The target was a PIN domain-containing protein from a Candidatus Woesearchaeota archaeon, possibly one domain of a longer chain, and the binder was a 114-residue nanobody.

Target sequence: MYFFDTYALFELIKGNRQYDKYKGYALKVCVLNIAELYWGLIKDVGMEESDKWLQKYKFEIITIDYNLILSAVKFRYEHKKQDISLTDSIGYLLAKKYGLKFLTGDKEFENFPNVEFVK

Starting nanobody: QVQLVESGGGLVQVGGSLRLSCVVSGSFFSIGRVGWYRQAPGKRREMVADIYRKGRTEYAGSVKGRFTISRDNAKKTSYLQMNNVKPEDTGVYYCRLVTLDDYWGQGTQVTVSS

Residues are numbered sequentially along each chain, not by an antibody scheme. The target's site was mostly helical, with hydrophobic Leu12, Ile13, Val45 and Trp53, charged Arg17, Asp20, Lys23, Asp44, Glu49 and Lys56, and loop residues including Gly15 and Tyr57. All structures and outcomes here were computed, and none was tested in the laboratory. Each design was compared with the working design, the best up to that point.

The first design, T99A in CDR3, was a poorer predicted binder. Thr99 had rested against the target's Trp53 and hydrogen-bonded to its Lys23 through the backbone. Alanine keeps that backbone, so the missing hydroxyl and methyl probably mattered, though the model could not place this variant reliably.

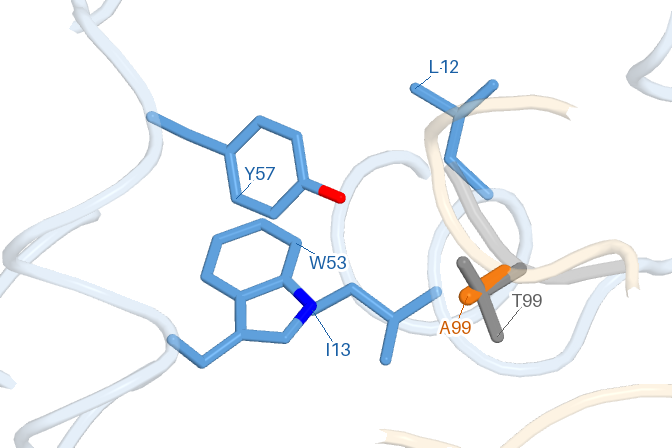
T99A near the target's Leu12, Ile13, Trp53 and Tyr57, with the old side chain gray, the new one orange and target residues blue. These views use one predicted model apiece and draw its polar contacts as dashes; the description keeps to bonds found in a majority of the models.

R33E in CDR1 was predicted to be very harmful. Arg33 had lain against the target's Gly15, hydrogen-bonded to its backbone and formed a salt bridge with Asp20. Glutamate might have suited the target's nearby Arg17, but it cannot donate that hydrogen bond and would repel Asp20. No dependable pose emerged.

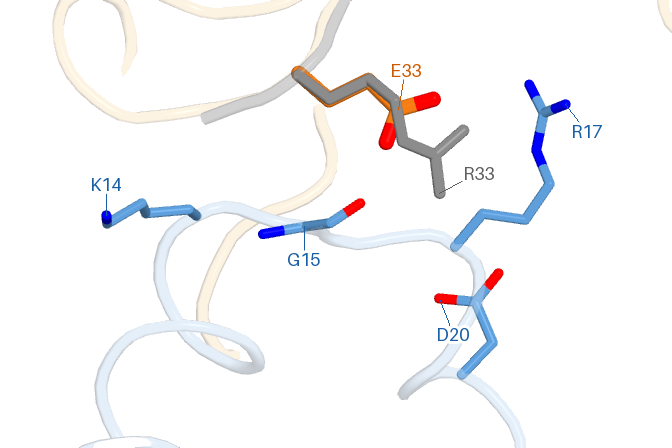
R33E laid onto the earlier design's pose, with the target's Lys14, Gly15, Arg17 and Asp20.

The CDR1 mutation I31E left the modelled interface about as good as before. Glutamate touched the target's Ile13, Val45 and Trp53 just as isoleucine had, presumably through its methylene groups, while bringing a like charge near Asp44. With no gain, it was not kept.

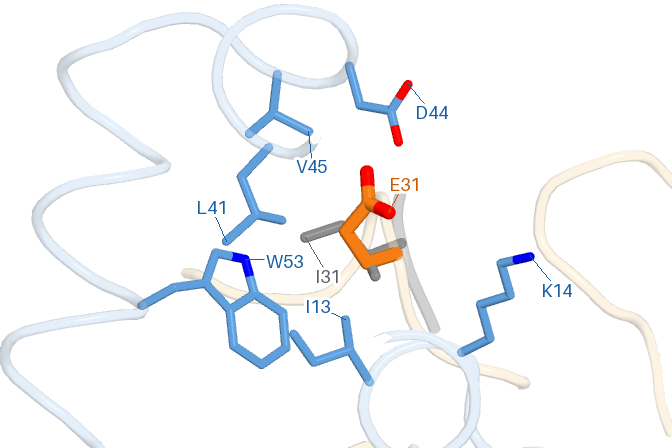
I31E among the target's Ile13, Lys14, Leu41, Asp44, Val45 and Trp53.

With R33H, the modelled interface deteriorated sharply, and the pose was uncertain. Histidine is shorter than arginine and mostly neutral. Removing the positive charge thus fared much like reversing it, suggesting that the links to the target's Gly15 and Asp20 needed arginine's reach and charge.

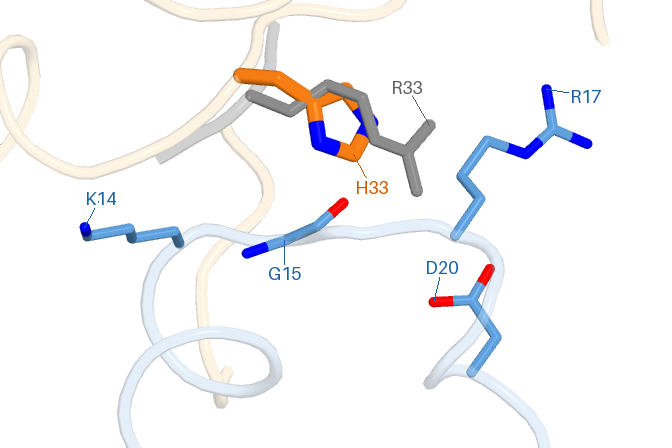
R33H beside the target's Lys14, Gly15, Arg17 and Asp20.

Combining R53E in CDR2 with L100S and D102G in CDR3 gave a much poorer predicted binder, with no reliable pose. Leu100 had nestled against the target's Leu12, Trp53 and Tyr57, a poor setting for a small polar serine. Glycine could not replace Asp102's salt bridge to the target's Lys23, and Glu53 put an acid where arginine had grazed the target's Asp44. Any of these could have contributed.

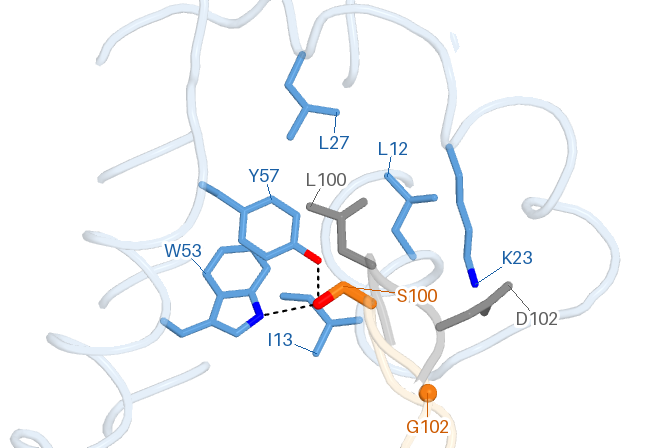
L100S and D102G with the target's Leu12, Ile13, Lys23, Leu27, Trp53 and Tyr57.

I31H in CDR1, together with Y52F and R53F in CDR2, was predicted to be harmful. Phenylalanine lacks the hydroxyl with which Tyr52 had bonded to the backbone of the target's Arg17, and the other mutations placed rings near the target's Ile13 and Asp44. The binding geometry was uncertain, and the effects could not be separated.

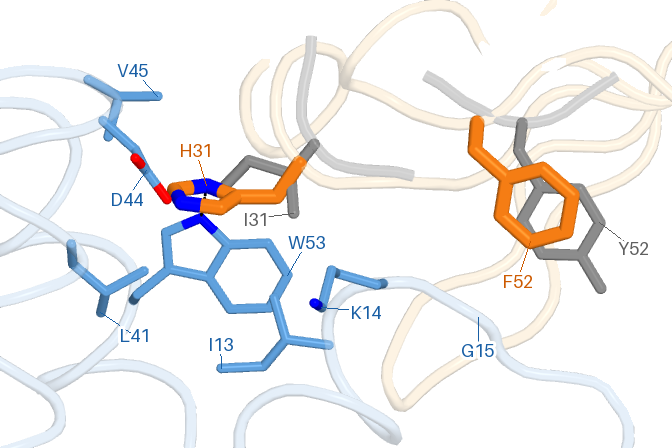
I31H and Y52F with the target's Ile13, Lys14, Gly15, Leu41, Asp44, Val45 and Trp53.

The next design carried R33Q, T99L and L100M, and its modelled interface deteriorated badly, leaving no trustworthy pose. Neutral glutamine could not form a salt bridge with the target's Asp20, and leucine removed the hydroxyl at binder position 99. Both positions had been sensitive alone, so this said little about methionine.

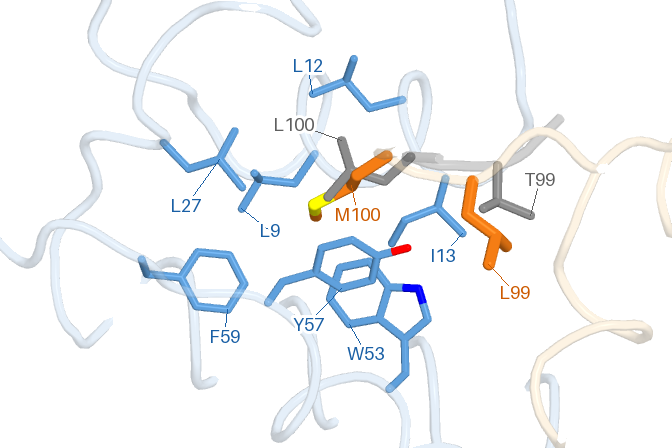
L100M and T99L with the target's Leu9, Leu12, Ile13, Leu27, Trp53, Tyr57 and Phe59.

L100I was predicted to be harmless, though no real help. Isoleucine retained leucine's contacts with the target's Leu12, Trp53 and Tyr57 and added Ile13, while the binder's Val98 settled against Gly15. This hydrophobic patch apparently accepted either shape, and the starting nanobody remained the working design.

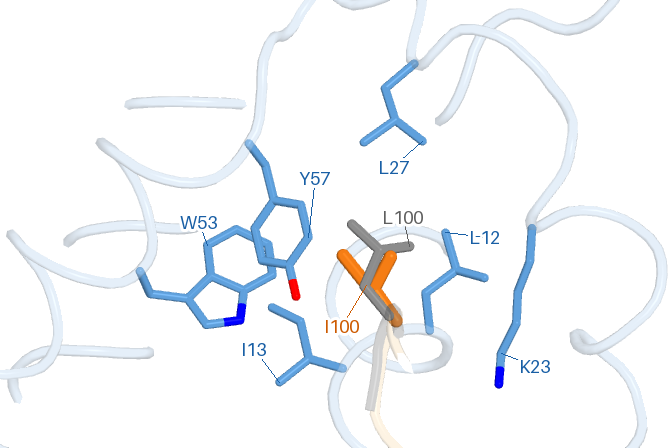
L100I among the target's Leu12, Ile13, Lys23, Leu27, Trp53 and Tyr57.

D101R in CDR3 made a poorer predicted binder. Aspartate had formed a salt bridge with the target's Lys56 and a hydrogen bond with Tyr57, whereas arginine merely leaned on Tyr57. A long positive side chain probably sat badly near the lysine, and a new hydrogen bond from the binder's Thr99 to the target's Ile13 backbone did not compensate.

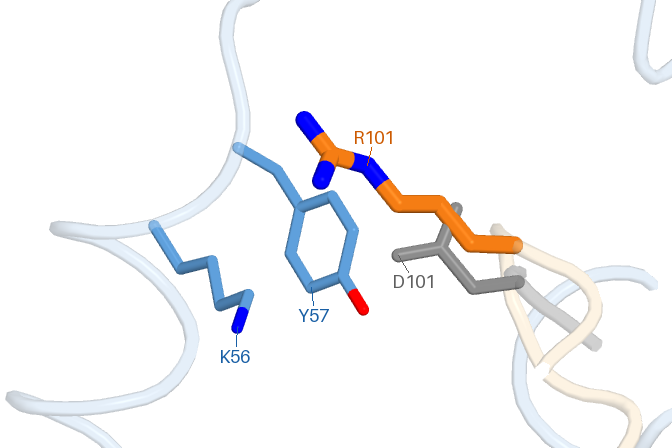
D101R beside the target's Lys56 and Tyr57.

F28L, Y52M and V98G, one in each CDR, were together predicted to be strongly harmful. Phe28 had lain against the target's Trp53 and Lys56, Tyr52 had bonded to its Arg17 backbone, and Val98 had brushed the region around its Gly15. Losing the rings or loosening CDR3 with glycine might have been responsible, but no pose was firm enough to tell.

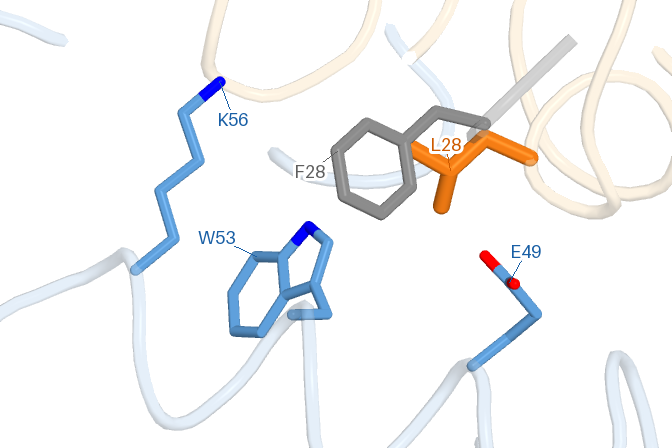
F28L near the target's Glu49, Trp53 and Lys56.

A design with I31L, K54Y and T99W was also a far poorer predicted binder, without a settled pose. Lys54 in CDR2 had made no lasting target contact, and leucine was a modest change beside the target's Ile13 and Val45. Crowding of the target's Trp53 by a bulky tryptophan at position 99 was a plausible but unproven cause.

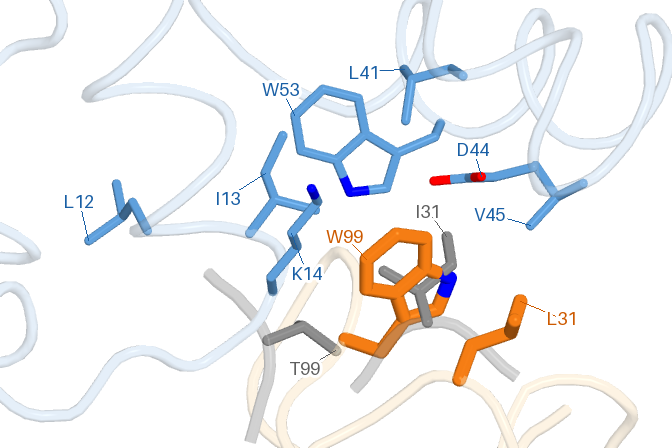
T99W and I31L with the target's Leu12, Ile13, Lys14, Leu41, Asp44, Val45 and Trp53.

The modelled interface deteriorated severely with G32D alone. This CDR1 glycine had only skimmed the target's Ile13 and Lys14. The variant could not be placed with confidence, but a carboxylate may have been too large, or too costly to bury, so near the target's backbone.

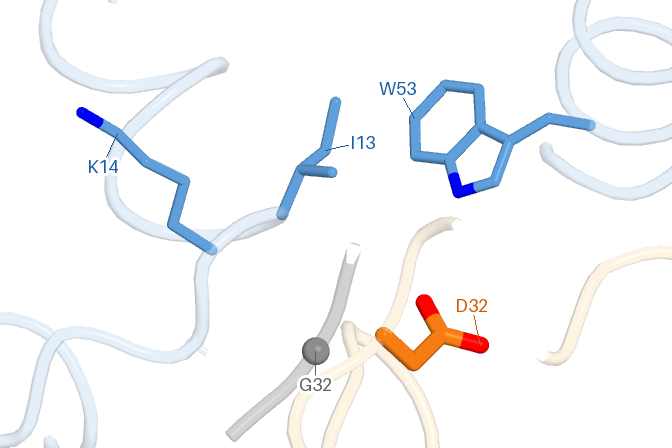
G32D beside the target's Ile13, Lys14 and Trp53.

F28I, G32S and L100M together gave a better predicted binder. Ile28 kept contact with the target's Trp53 and exchanged Lys56 for Val45. Ser32, small and neutral, hydrogen-bonded to the target's Ile13 backbone. Flexible Met100 retained leucine's partners and also reached the target's Ile13 and Leu27. Elsewhere, the binder's Ile31 met the target's Asp44, and Asp101 lost its salt bridge to Lys56. No single mutation could be credited, and all three entered the working design.

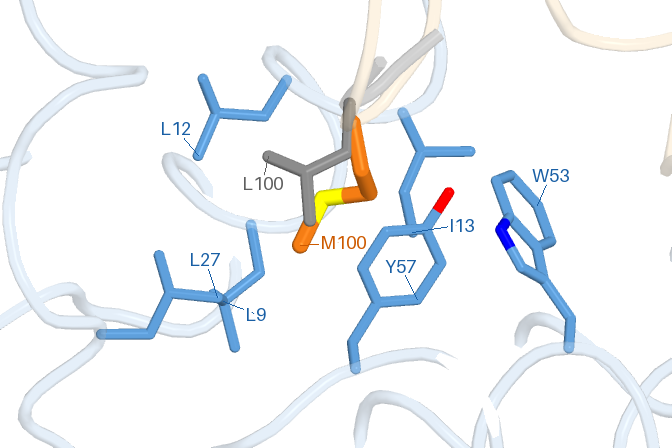
L100M among the target's Leu9, Leu12, Ile13, Leu27, Trp53 and Tyr57.

S27R, I31V and R33P, all in CDR1, were predicted to do great harm and yielded no credible pose. Ser27 had been peripheral, near the target's Glu49 and Lys56, and valine shortened the side chain touching its Ile13. Arg33 by now also bonded backbone to backbone with the target's Lys14. Proline, lacking both charge and an amide hydrogen, was the likeliest cause.

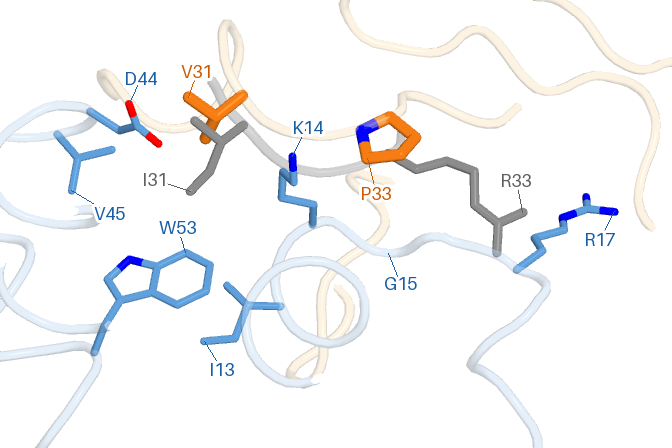
R33P and I31V with the target's Ile13, Lys14, Gly15, Arg17, Asp44, Val45 and Trp53.

With Y52V, R53Y and T99S, the modelled interface deteriorated. Val52 lost tyrosine's hydrogen bond to the target's Arg17. Tyr53 lay against the target's Lys14 but replaced a salt bridge to Asp44 with a hydrogen bond. Ser99 preserved threonine's bonds to the target's Ile13 and Lys23. The binder's Ser32 and Arg33 also lost their links to Ile13 and Asp20 respectively, so the damage seemed to spread beyond the mutated positions.

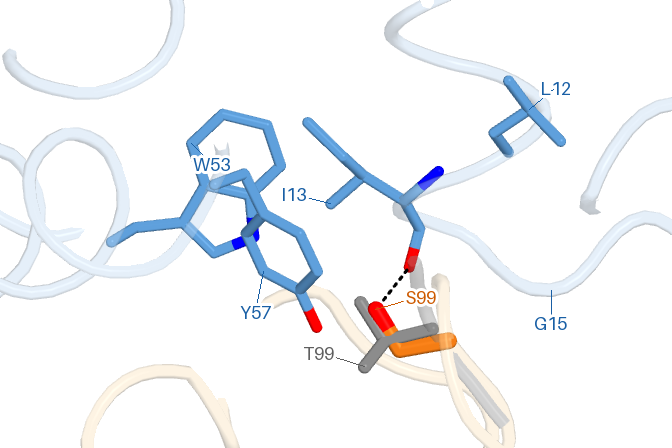
T99S with the target's Leu12, Ile13, Gly15, Trp53 and Tyr57.

D101G was predicted to be helpful and was carried into the working design. Asp101, its salt bridge already gone, had only grazed the target's Lys23 and Tyr57, and glycine added no contact. The gains appeared in CDR1, where Ser27 met the target's Val45 and hydrogen-bonded to Glu49, although Tyr52 in CDR2 lost its bond to Arg17. Unlike bulky arginine earlier, glycine may have let the nanobody settle differently.

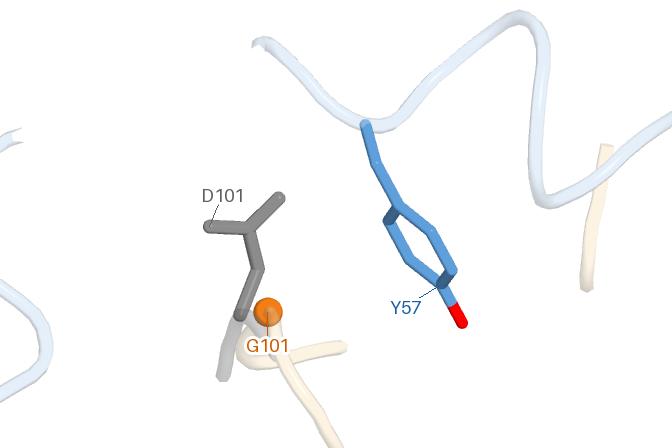
D101G beside the target's Tyr57.

G26S, D50N and D102T produced a much poorer predicted binder whose pose was unresolved. Gly26 in CDR1 had made only glancing contact with the target's Glu49. Asp50 in CDR2 and Asp102 in CDR3, however, had formed salt bridges with the target's Arg17 and Lys23 respectively, and neutralizing both probably cost more.

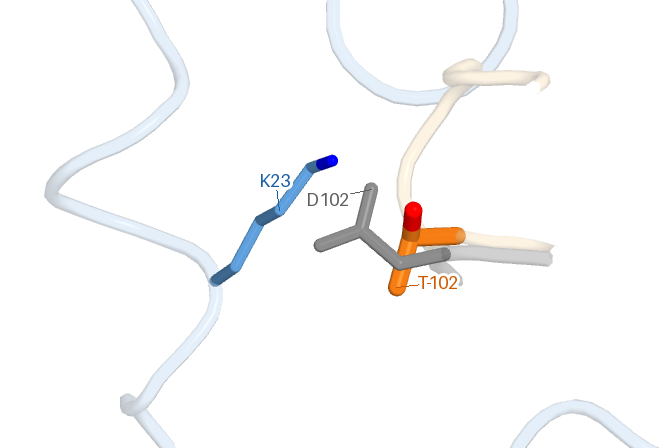
D102T laid onto the earlier design's pose, with the target's Lys23.

The combination of S32V, D50S and T99A was predicted to be highly harmful, again with no dependable pose. Valine and alanine removed the hydroxyls of residues that had bonded to the target's Ile13 backbone, and serine removed a charge facing its Arg17. Only T99A had been tested alone, so the blame could not be divided.

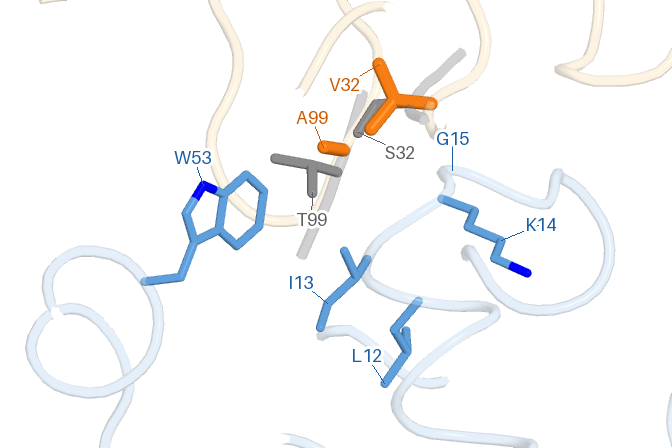
T99A and S32V with the target's Leu12, Ile13, Lys14, Gly15 and Trp53.

I28F, M100L and G101D restored three starting residues, and the modelled interface deteriorated greatly. Phe28 gained the target's Lys52 and Lys56, and Asp101 regained its salt bridge to Lys56. But Leu100 lost methionine's contacts with the target's Ile13 and Leu27 and the backbone bond to Leu12, while the binder's Ser27 let go of Val45 and Glu49. Ser32 was still present, so it could not sustain the improvement by itself.

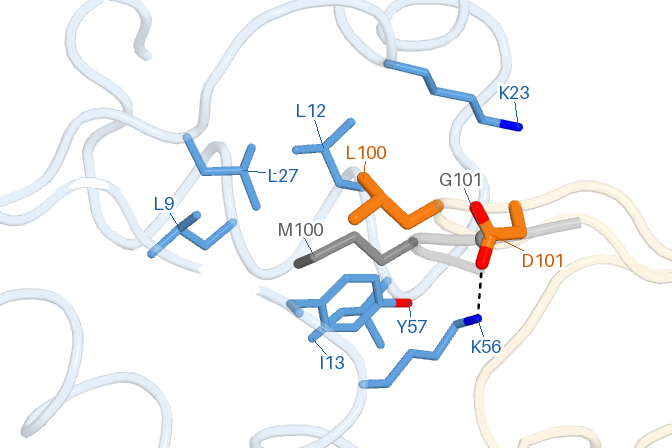
M100L and G101D with the target's Leu9, Leu12, Ile13, Lys23, Leu27, Lys56 and Tyr57.

The best design overall therefore carried F28I, G32S, L100M and D101G. It was a far better predicted binder than the starting nanobody, and its interface was modelled with confidence.

Final nanobody: QVQLVESGGGLVQVGGSLRLSCVVSGSIFSISRVGWYRQAPGKRREMVADIYRKGRTEYAGSVKGRFTISRDNAKKTSYLQMNNVKPEDTGVYYCRLVTMGDYWGQGTQVTVSS

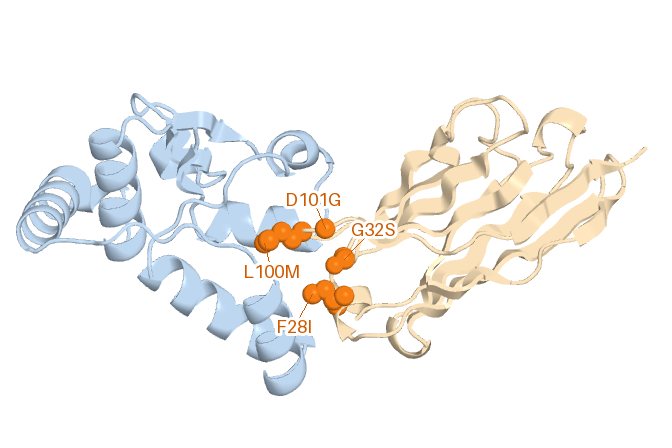
The whole final complex, with the target pale blue, the binder pale orange and the side chains that differ from the start as orange spheres.

The predictions favored a binder that followed the target's backbone from Leu12 to Gly15 with hydrogen bonds, supplied by Ser32, Arg33, Thr99 and Met100. Around these, they favored hydrophobic side chains: methionine at 100 against the target's Leu12, Ile13, Leu27 and Tyr57, isoleucine at 28 against Trp53, and isoleucine at 31 against Ile13 and Val45, though glutamate was tolerated there. The binder's Ser27 added bonds to the target's Glu49.

The favored charges were binder Arg33 opposite the target's Asp20, Arg53 opposite Asp44, Asp50 and Glu58 opposite Arg17, and Asp102 opposite Lys23, although only Arg33 among them was mutated alone. A salt bridge to the target's Lys56 was dispensable, and binder position 101 did best as glycine. The predictions argued most clearly against replacing the binder's Arg33, putting aspartate at 32, trimming Thr99 to alanine or placing arginine at 101.